Interviewer: What is the target, and where does the binder sit?

Designer: It is a transcriptional regulator from an unclassified Massilia, or possibly one domain of it. A helical minibinder of 91 residues lies across a site of loops, helices and strands that mixes hydrophobic and charged side chains. The complexes are modelled, and every binding outcome is a prediction drawn from them, not a measurement.

Interviewer: The target sequence is MNRLISDPAFSTPGVAAGSDWFSFENYTVALRALPFFRYSEAVDAEAVELLARCVMAEGMWSTALPVEENTGYIMDGNHRLAVAHRLGLCQLPCIPLSYEDRRVSVCHWSTGRPFAASEMERLAEQGVLLPYKTTRHRFAPTLPRLELPLELLRQPVP

The starting binder is MTLKEYLEKLALEYDPASSKTDEGMQRLYNMVLSAASFYDGLQDAGVKVTLEDLIRDFAKVLKVSPEEAKHKMKGALFFGAVNRKRQKAKQ

Computed backbone of the complex, before any changes:
């Protein structure tokens, strides 16, 4: 066991077999199959196309999608979910969260007024697809950046 | 082996494109574990080294900032955990 990189300040992933969840940067990150994820807002097709080209050129996946933990309703990253489908990925890293988590806040995109956590939970449970640019989610601390090869994410979930 | 010699050896092994393939990430993961073990050994020998020292020196190997090195090291360790889970599922 490496002592220096097991330091809690480094948030080293555990070596326990079978764990689906890992501590990373201030969040728990998990891998979930694409069917788990639910769009929460409509996407811009042109933005999806441009983003897909960027991801292919880089050859790696850099984000973990924050989602409502029970439903897979996307808090942020609807365009990246569309990219994942376009690129034939089988799984994605995500950050499961409750809308009541202090690290999450939501406001209306146009007005900046807060969304109630209970309202967001209801929308997530119902799977409501909102118009593009309806909600604005904020996360404190900042969501982690990842570096995962696309080849890893193309592997089927057993 | 001295710390300087060890870091020079790691620099020869490093491939800047490591994060683009499973094989490259596995190599980076192994490099992170090896470096951590070397620095643990330095501590065992009474040398005063810290996690920040390991990150800073690894940043020199990667030719990136210490902040970027920390991210690459954490990402490699996350890759290792994911890959181990994937290999277990094949059994």
């Amino acid at each position: 066991m490496n002592r220096l990189i097991s330091d809690p300040a480094f948030s080293t992933p555990g070596v326990a077999a079978g764990s689906d969840w890992f501590s990373f940067e201030n969040y728990t990150v998990a891998l979930r199959a694409l069917p788990f994820f639910r769009y929460s807002e409509a996407v811009d097709a042109e933005a999806v196309e441009l983003l897909a080209r960027c991801v292919m050129a880089e050859g790696m996946w850099s984000t973990a999608l924050p989602v409502e933990e029970n439903t897979g309703y996307i808090m942020d990253g609807n365009h990246r979910l569309a990219v994942a489908h376009r690129l034939g990925l089988c799984q994605l890293p995500c950050i499961p969260l409750s809308y009541e988590d202090r690290r999450v806040s939501v406001c209306h995109w146009s007005t900046g007024r807060p969304f109630a956590a209970s309202e967001m939970e209801r929308l997530a449970e119902q799977g409501v697809l909102l118009p593009y640019k309806t909600t604005r989610h904020r996360f404190a601390p900042t969501l982690p950046r990842l570096e995962l090869p696309l080849e890893l994410l193309r592997q089927p979930v057993p | 082996m001295t710390l300087k010699e060890y870091l020079e050896k790691l620099a020869l092994e490093y491939d800047p494109a490591s994060s683009k393939t499973d094989e490259g990430m596995q190599r980076l993961y192994n490099m992170v574990l090896s470096a951590a073990s070397f620095y643990d050994g330095l501590q065992d020998a009474g040398v005063k080294v810290t996690l920040e020292d390991l990150i800073r020196d690894f940043a020199k190997v990667l030719k990136v900032s210490p902040e970027e090195a920390k991210h690459k090291m954490k990402g490699a360790l996350f890759f290792g955990a994911v890959n181990r889970k994937r290999q277990k599922a094949k059994q």

The first round is M25E, in the binder's second helix, where methionine rests against target P149. If built, would this variant be expected to bind better than the starting design?

Designer: Probably not; it falls short. No reliable pose emerges, but a charged glutamate plausibly suits the proline ring less well than methionine does.

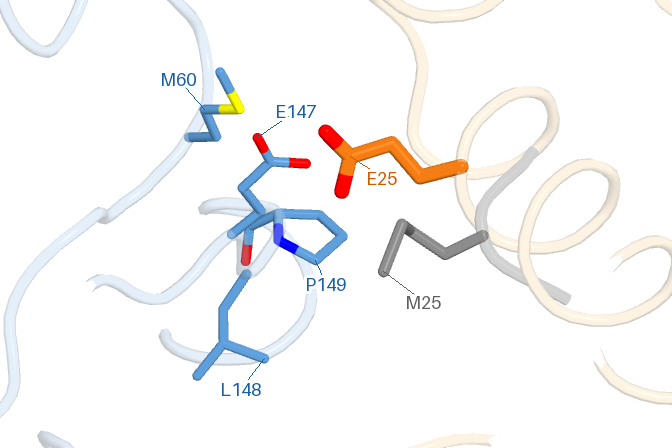
M25E is overlaid on the earlier pose, with the old side chain gray, the new one orange, and target M60, E147, L148 and P149 blue. Throughout, dashed lines are the polar contacts of just the one model drawn; the discussion ignores those that don't recur across predictions.

Interviewer: Binder K72, in the fourth helix, forms a salt bridge with target E147. Is K72H predicted to be less sticky?

Designer: Yes, less sticky. Its placement is uncertain, but histidine, shorter and mostly uncharged, probably cannot sustain that bridge.

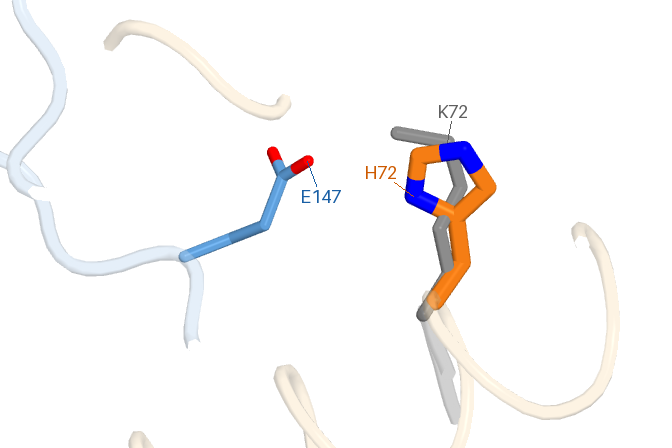
K72H is shown with target E147.

Interviewer: Binder L54, in the third helix, touches target L4. Does L54M improve predicted binding?

Designer: Yes, and it becomes the running best. Methionine still touches L4. Elsewhere, binder D22 gains a hydrogen bond to target Q155, while binder F78 and F79 reach target L146 and L148, respectively. The flexible side chain may let the helices settle more closely.

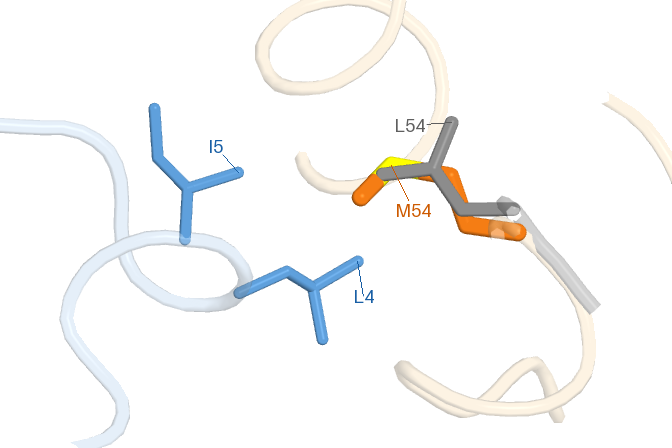
L54M is shown with target L4 and I5.

Interviewer: Binder K74, in the fourth helix, lies against target F10, F24 and E25. Would K74E be expected to beat the running best?

Designer: Probably not; it falls far short, with no dependable pose. Reversing the charge likely turns attraction to E25 into repulsion.

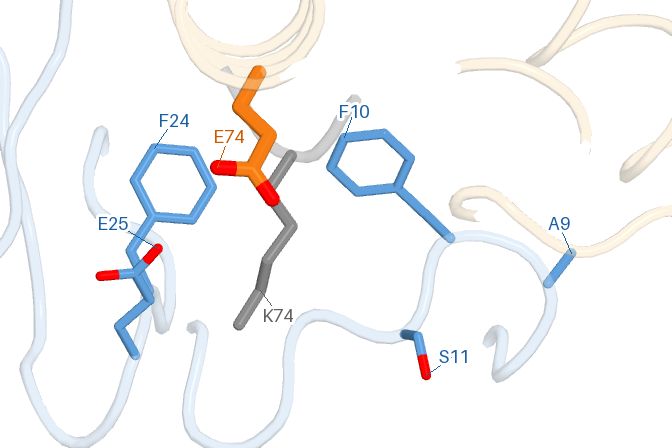
K74E is shown with target residues including F10, F24 and E25.

Interviewer: Y39R replaces a second-helix tyrosine that leans on target L4. Does predicted binding weaken?

Designer: Yes, greatly. The complex is uncertain, but charged arginine is presumably a poor substitute for an aromatic ring against leucine.

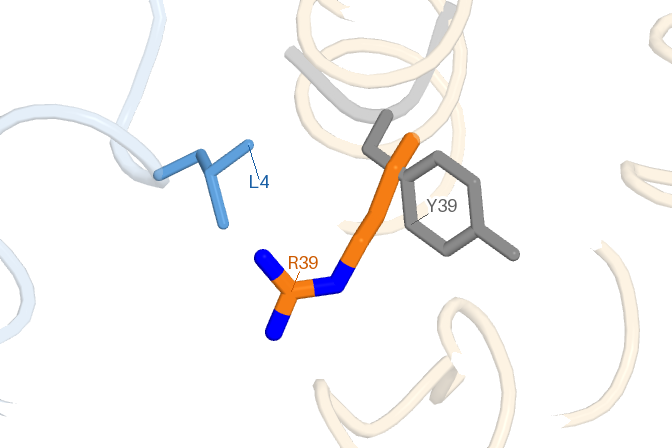
Y39R is shown with target L4.

Interviewer: Binder R86, in the fourth helix, touches target L152 and Q155 and hydrogen bonds to the latter. Does R86K improve modelled binding?

Designer: No, it's roughly neutral, so arginine stays. Lysine loses the packing but keeps the hydrogen bond, suggesting that another long, positive side chain can serve.

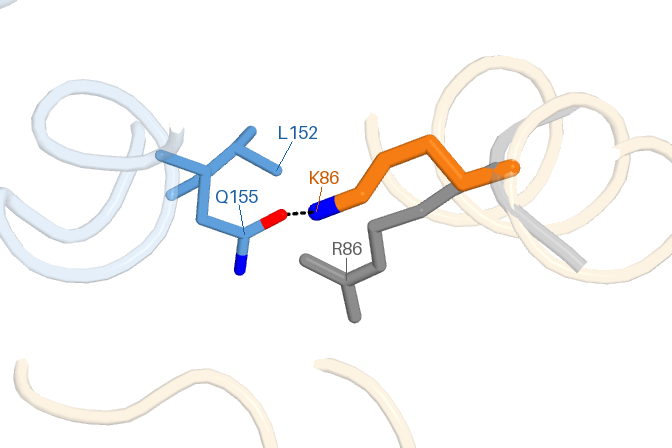
R86K is shown with target L152 and Q155.

Interviewer: Binder D44, in the second helix, makes a salt bridge with target R3. Would D44L be predicted to outdo the running best?

Designer: No, it fares far worse and has no trustworthy pose. Leucine cannot pair with arginine's charge, which is the likely cost.

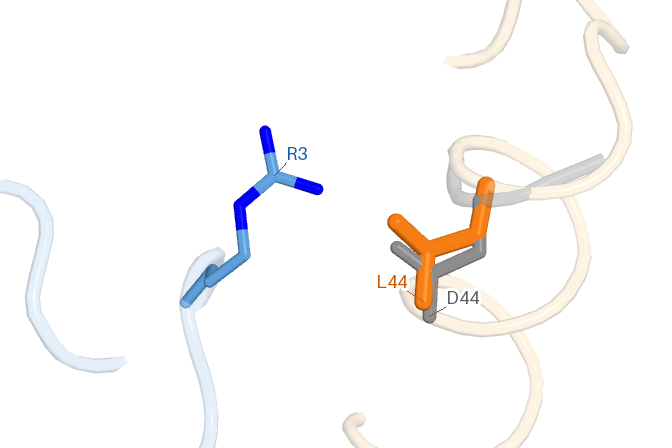
D44L is shown with target R3.

Interviewer: Binder F78, in the fourth helix, nestles among target F22, V29, L146 and L148. Is F78V expected to loosen the binder's grip?

Designer: Yes, by a lot. The variant cannot be placed reliably. Valine is hydrophobic too, but probably too small to fill that pocket.

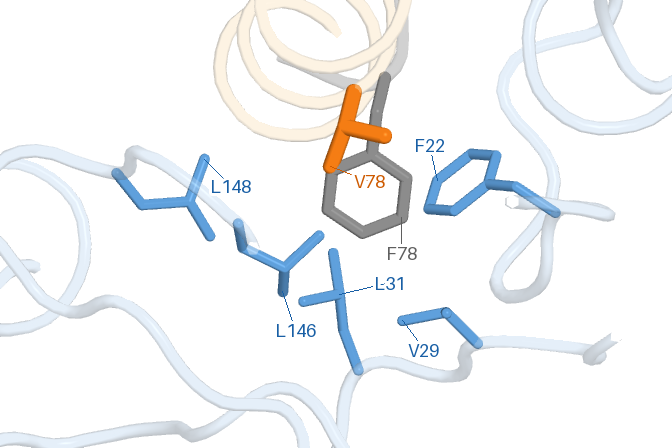
F78V is shown with target F22, V29, L31, L146 and L148.

Interviewer: Its neighbour F79 touches target L148, P149 and L152. Do F78L and F79L together improve predicted binding?

Designer: No, they make it far worse, leaving no clear pose. This surface may need broad aromatic rings, though neither mutation can be blamed alone.

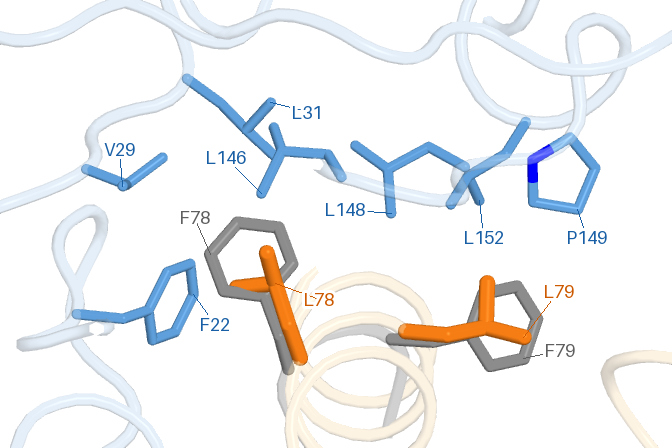
F78L and F79L are shown with target residues including F22, L148, P149 and L152.

Interviewer: Binder G75, also in the fourth helix, just grazes target F24. If built, would G75N be expected to beat the running best?

Designer: Most likely, yes, by a wide margin, and it is carried forward. Asparagine fits against target F24, L146 and E147 and hydrogen bonds to the backbone of R145 and E147. Binder H71 also gains a hydrogen bond to R145, although binder F79 loses target L148. The amide appears to fill a gap while satisfying the target loop's backbone.

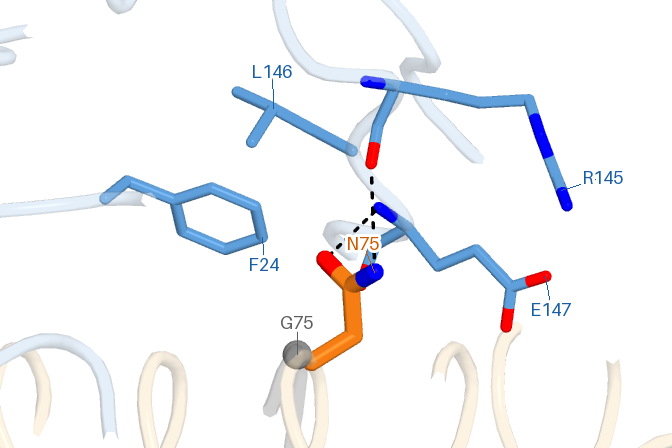
G75N is shown with target F24, R145, L146 and E147.

Interviewer: Binder S37, in the second helix, hydrogen bonds to target N2. Is S37N predicted to be less sticky?

Designer: No, about equally sticky, and serine stays. Asparagine keeps that bond, which may be all this position needs.

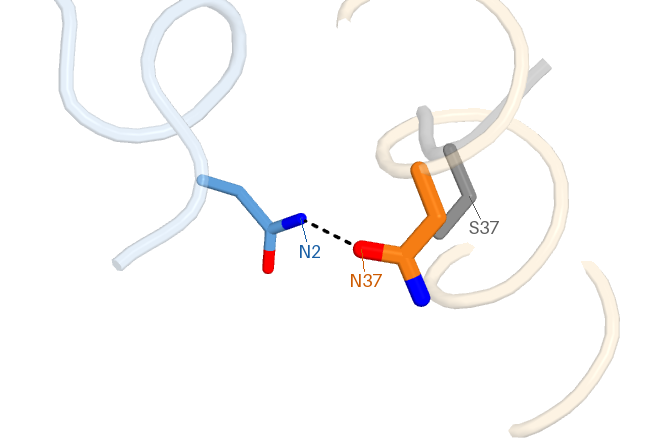
S37N is shown with target N2.

Interviewer: This round pairs A17E with K70L. Binder A17 sits in a loop without lasting target contact, while K70, in the fourth helix, touches target F10 and hydrogen bonds to the backbone of target A9. Does the pair improve predicted binding?

Designer: Yes, and both join the running best. E17 makes no stable contact either, and L70 gives up the hydrogen bond but stays against F10. Binder S19 and K85 gain contacts with target E147 and V15, respectively, while binder K74 lets go of F10. Leucine may suit that ring better, but neither mutation can take the credit alone.

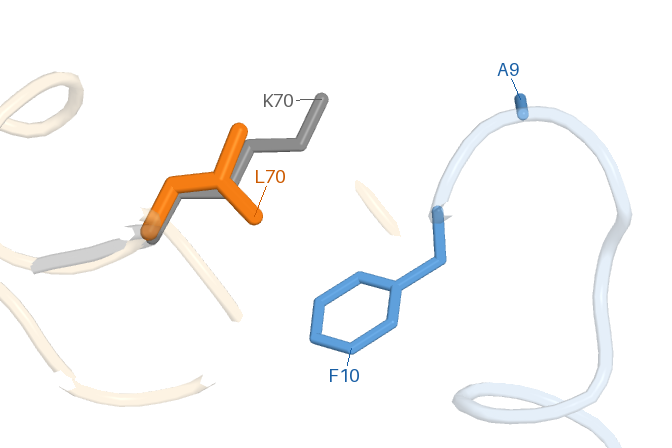
K70L is shown with target A9 and F10.

Interviewer: Binder L77, in the fourth helix, sits against target I5, F10 and T12. Would L77F be expected to bind better?

Designer: Probably not; it falls far short. Without a credible pose, I can only infer that the larger ring crowds a space leucine already fills.

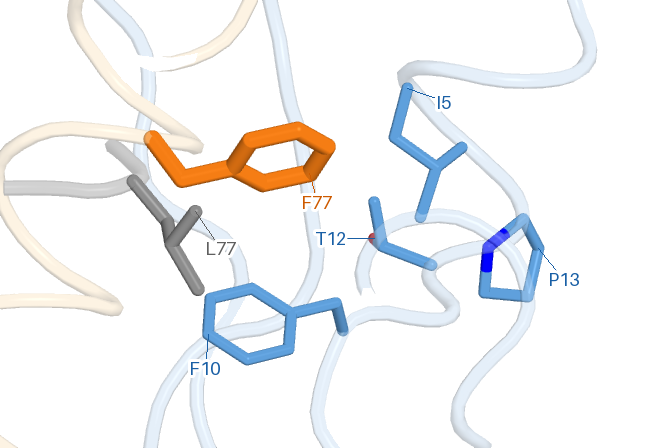
L77F is shown with target I5, F10, T12 and P13.

Interviewer: Binder R86 now hydrogen bonds to target Q91 and touches P158. Does R86T weaken predicted binding?

Designer: Yes. Threonine loses both and touches target Q155 instead. Since lysine was tolerated, length or positive charge probably matters here.

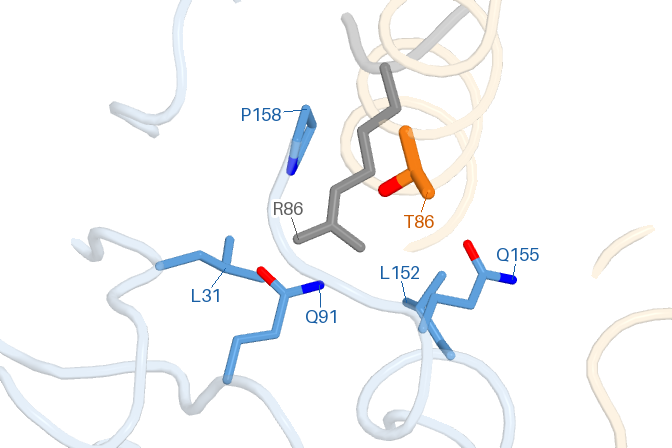
R86T is shown with target residues including Q91, Q155 and P158.

Interviewer: Binder D22, in the second helix, touches target E151 and L152 and hydrogen bonds with them and Q155, but sits near E151's like charge. Does D22I improve modelled binding?

Designer: No, it's roughly neutral, so aspartate remains. Isoleucine keeps the packing and the bond from its own backbone to E151. Relief from repulsion may offset the other, lost hydrogen bonds.

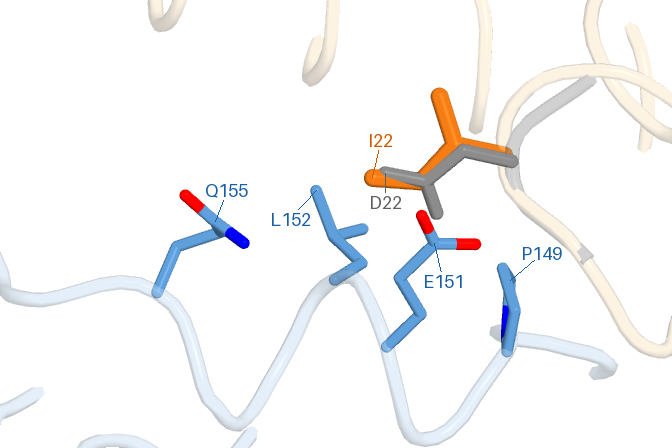
D22I is shown with target P149, E151, L152 and Q155.

Interviewer: Binder T50, in a loop, only brushes target L4. Would T50S be predicted to beat the running best?

Designer: Probably not; they'd be even, and threonine stays. Contacts shift elsewhere, but serine is just as peripheral, so the missing methyl group likely matters little.

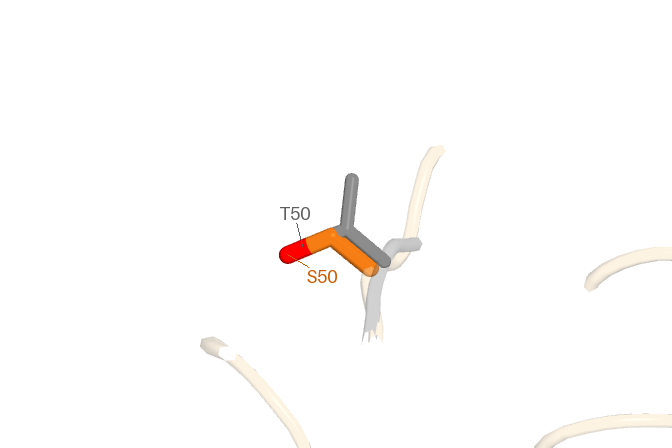
T50S is shown with no target residue near enough to draw.

Interviewer: Back at binder S37, the partner of target N2, is S37D expected to be less sticky?

Designer: Yes, less sticky. Aspartate holds no consistent contact with the target. Similarly sized asparagine kept the hydrogen bond, so the negative charge or the lack of a donor is the likely problem.

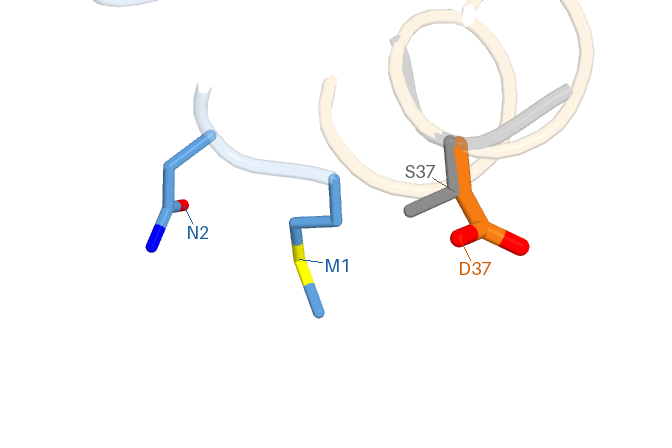
S37D is shown with target M1 and N2.

Interviewer: Binder F78 now touches target P13 and F24 as well as its earlier partners. Does F78V improve predicted binding in this setting?

Designer: No, it again makes it far worse. Valine reaches only target F22 and F24, losing P13, V29, L146 and L148. That supports the idea that this pocket needs bulk.

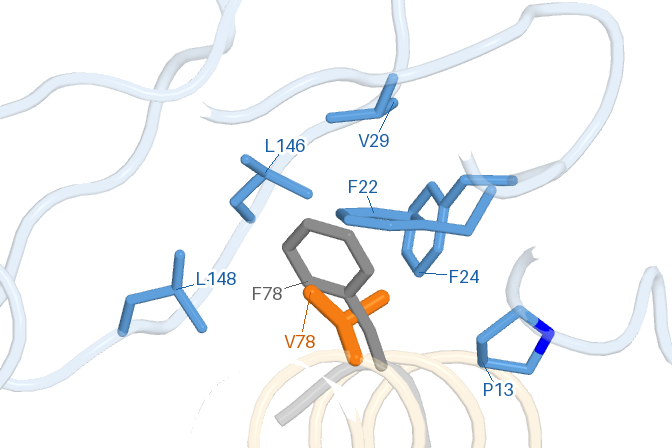
F78V is shown with target P13, F22, F24, V29, L146 and L148.

Interviewer: Which design comes out best overall?

Designer: The one carrying A17E, L54M, K70L and G75N. It is predicted to bind far better than the start, and its interface is modelled with confidence. Its sequence is MTLKEYLEKLALEYDPESSKTDEGMQRLYNMVLSAASFYDGLQDAGVKVTLEDMIRDFAKVLKVSPEEALHKMKNALFFGAVNRKRQKAKQ

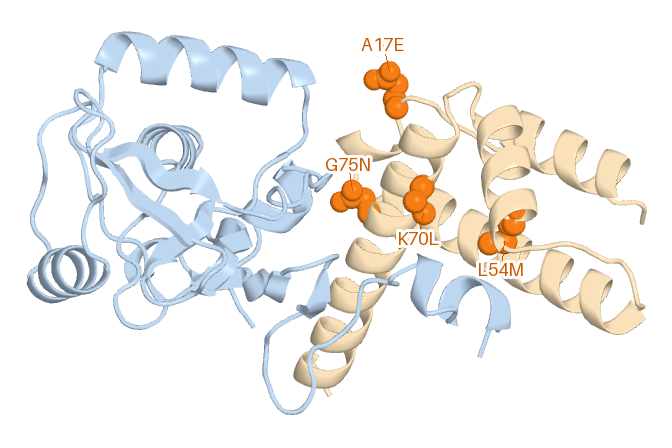
The final complex shows the target in pale blue and the binder in pale orange, with side chains that differ from the start as orange spheres.

Interviewer: What does this target want from a binder?

Designer: The predictions favor a hydrophobic face on the binder's fourth helix, with leucine at 77 and phenylalanine at 78, and probably at 79, though that position is never changed alone. Beside them, asparagine at 75 bonds to the target's loop backbone. Around target L4, they favor tyrosine at binder 39 and methionine at 54. Leucine at 70 and glutamate at 17 are supported only as a pair.

They also favor complementary charges: binder D44 with target R3, K72 with E147, and K74 with E25. Binder position 37 suits a neutral hydrogen-bonding side chain and 86 a long, positive one, while 22 and 50 tolerate the changes tried. They argue against breaking those salt bridges, putting charge at 25 or 39, shrinking 78 or enlarging 77.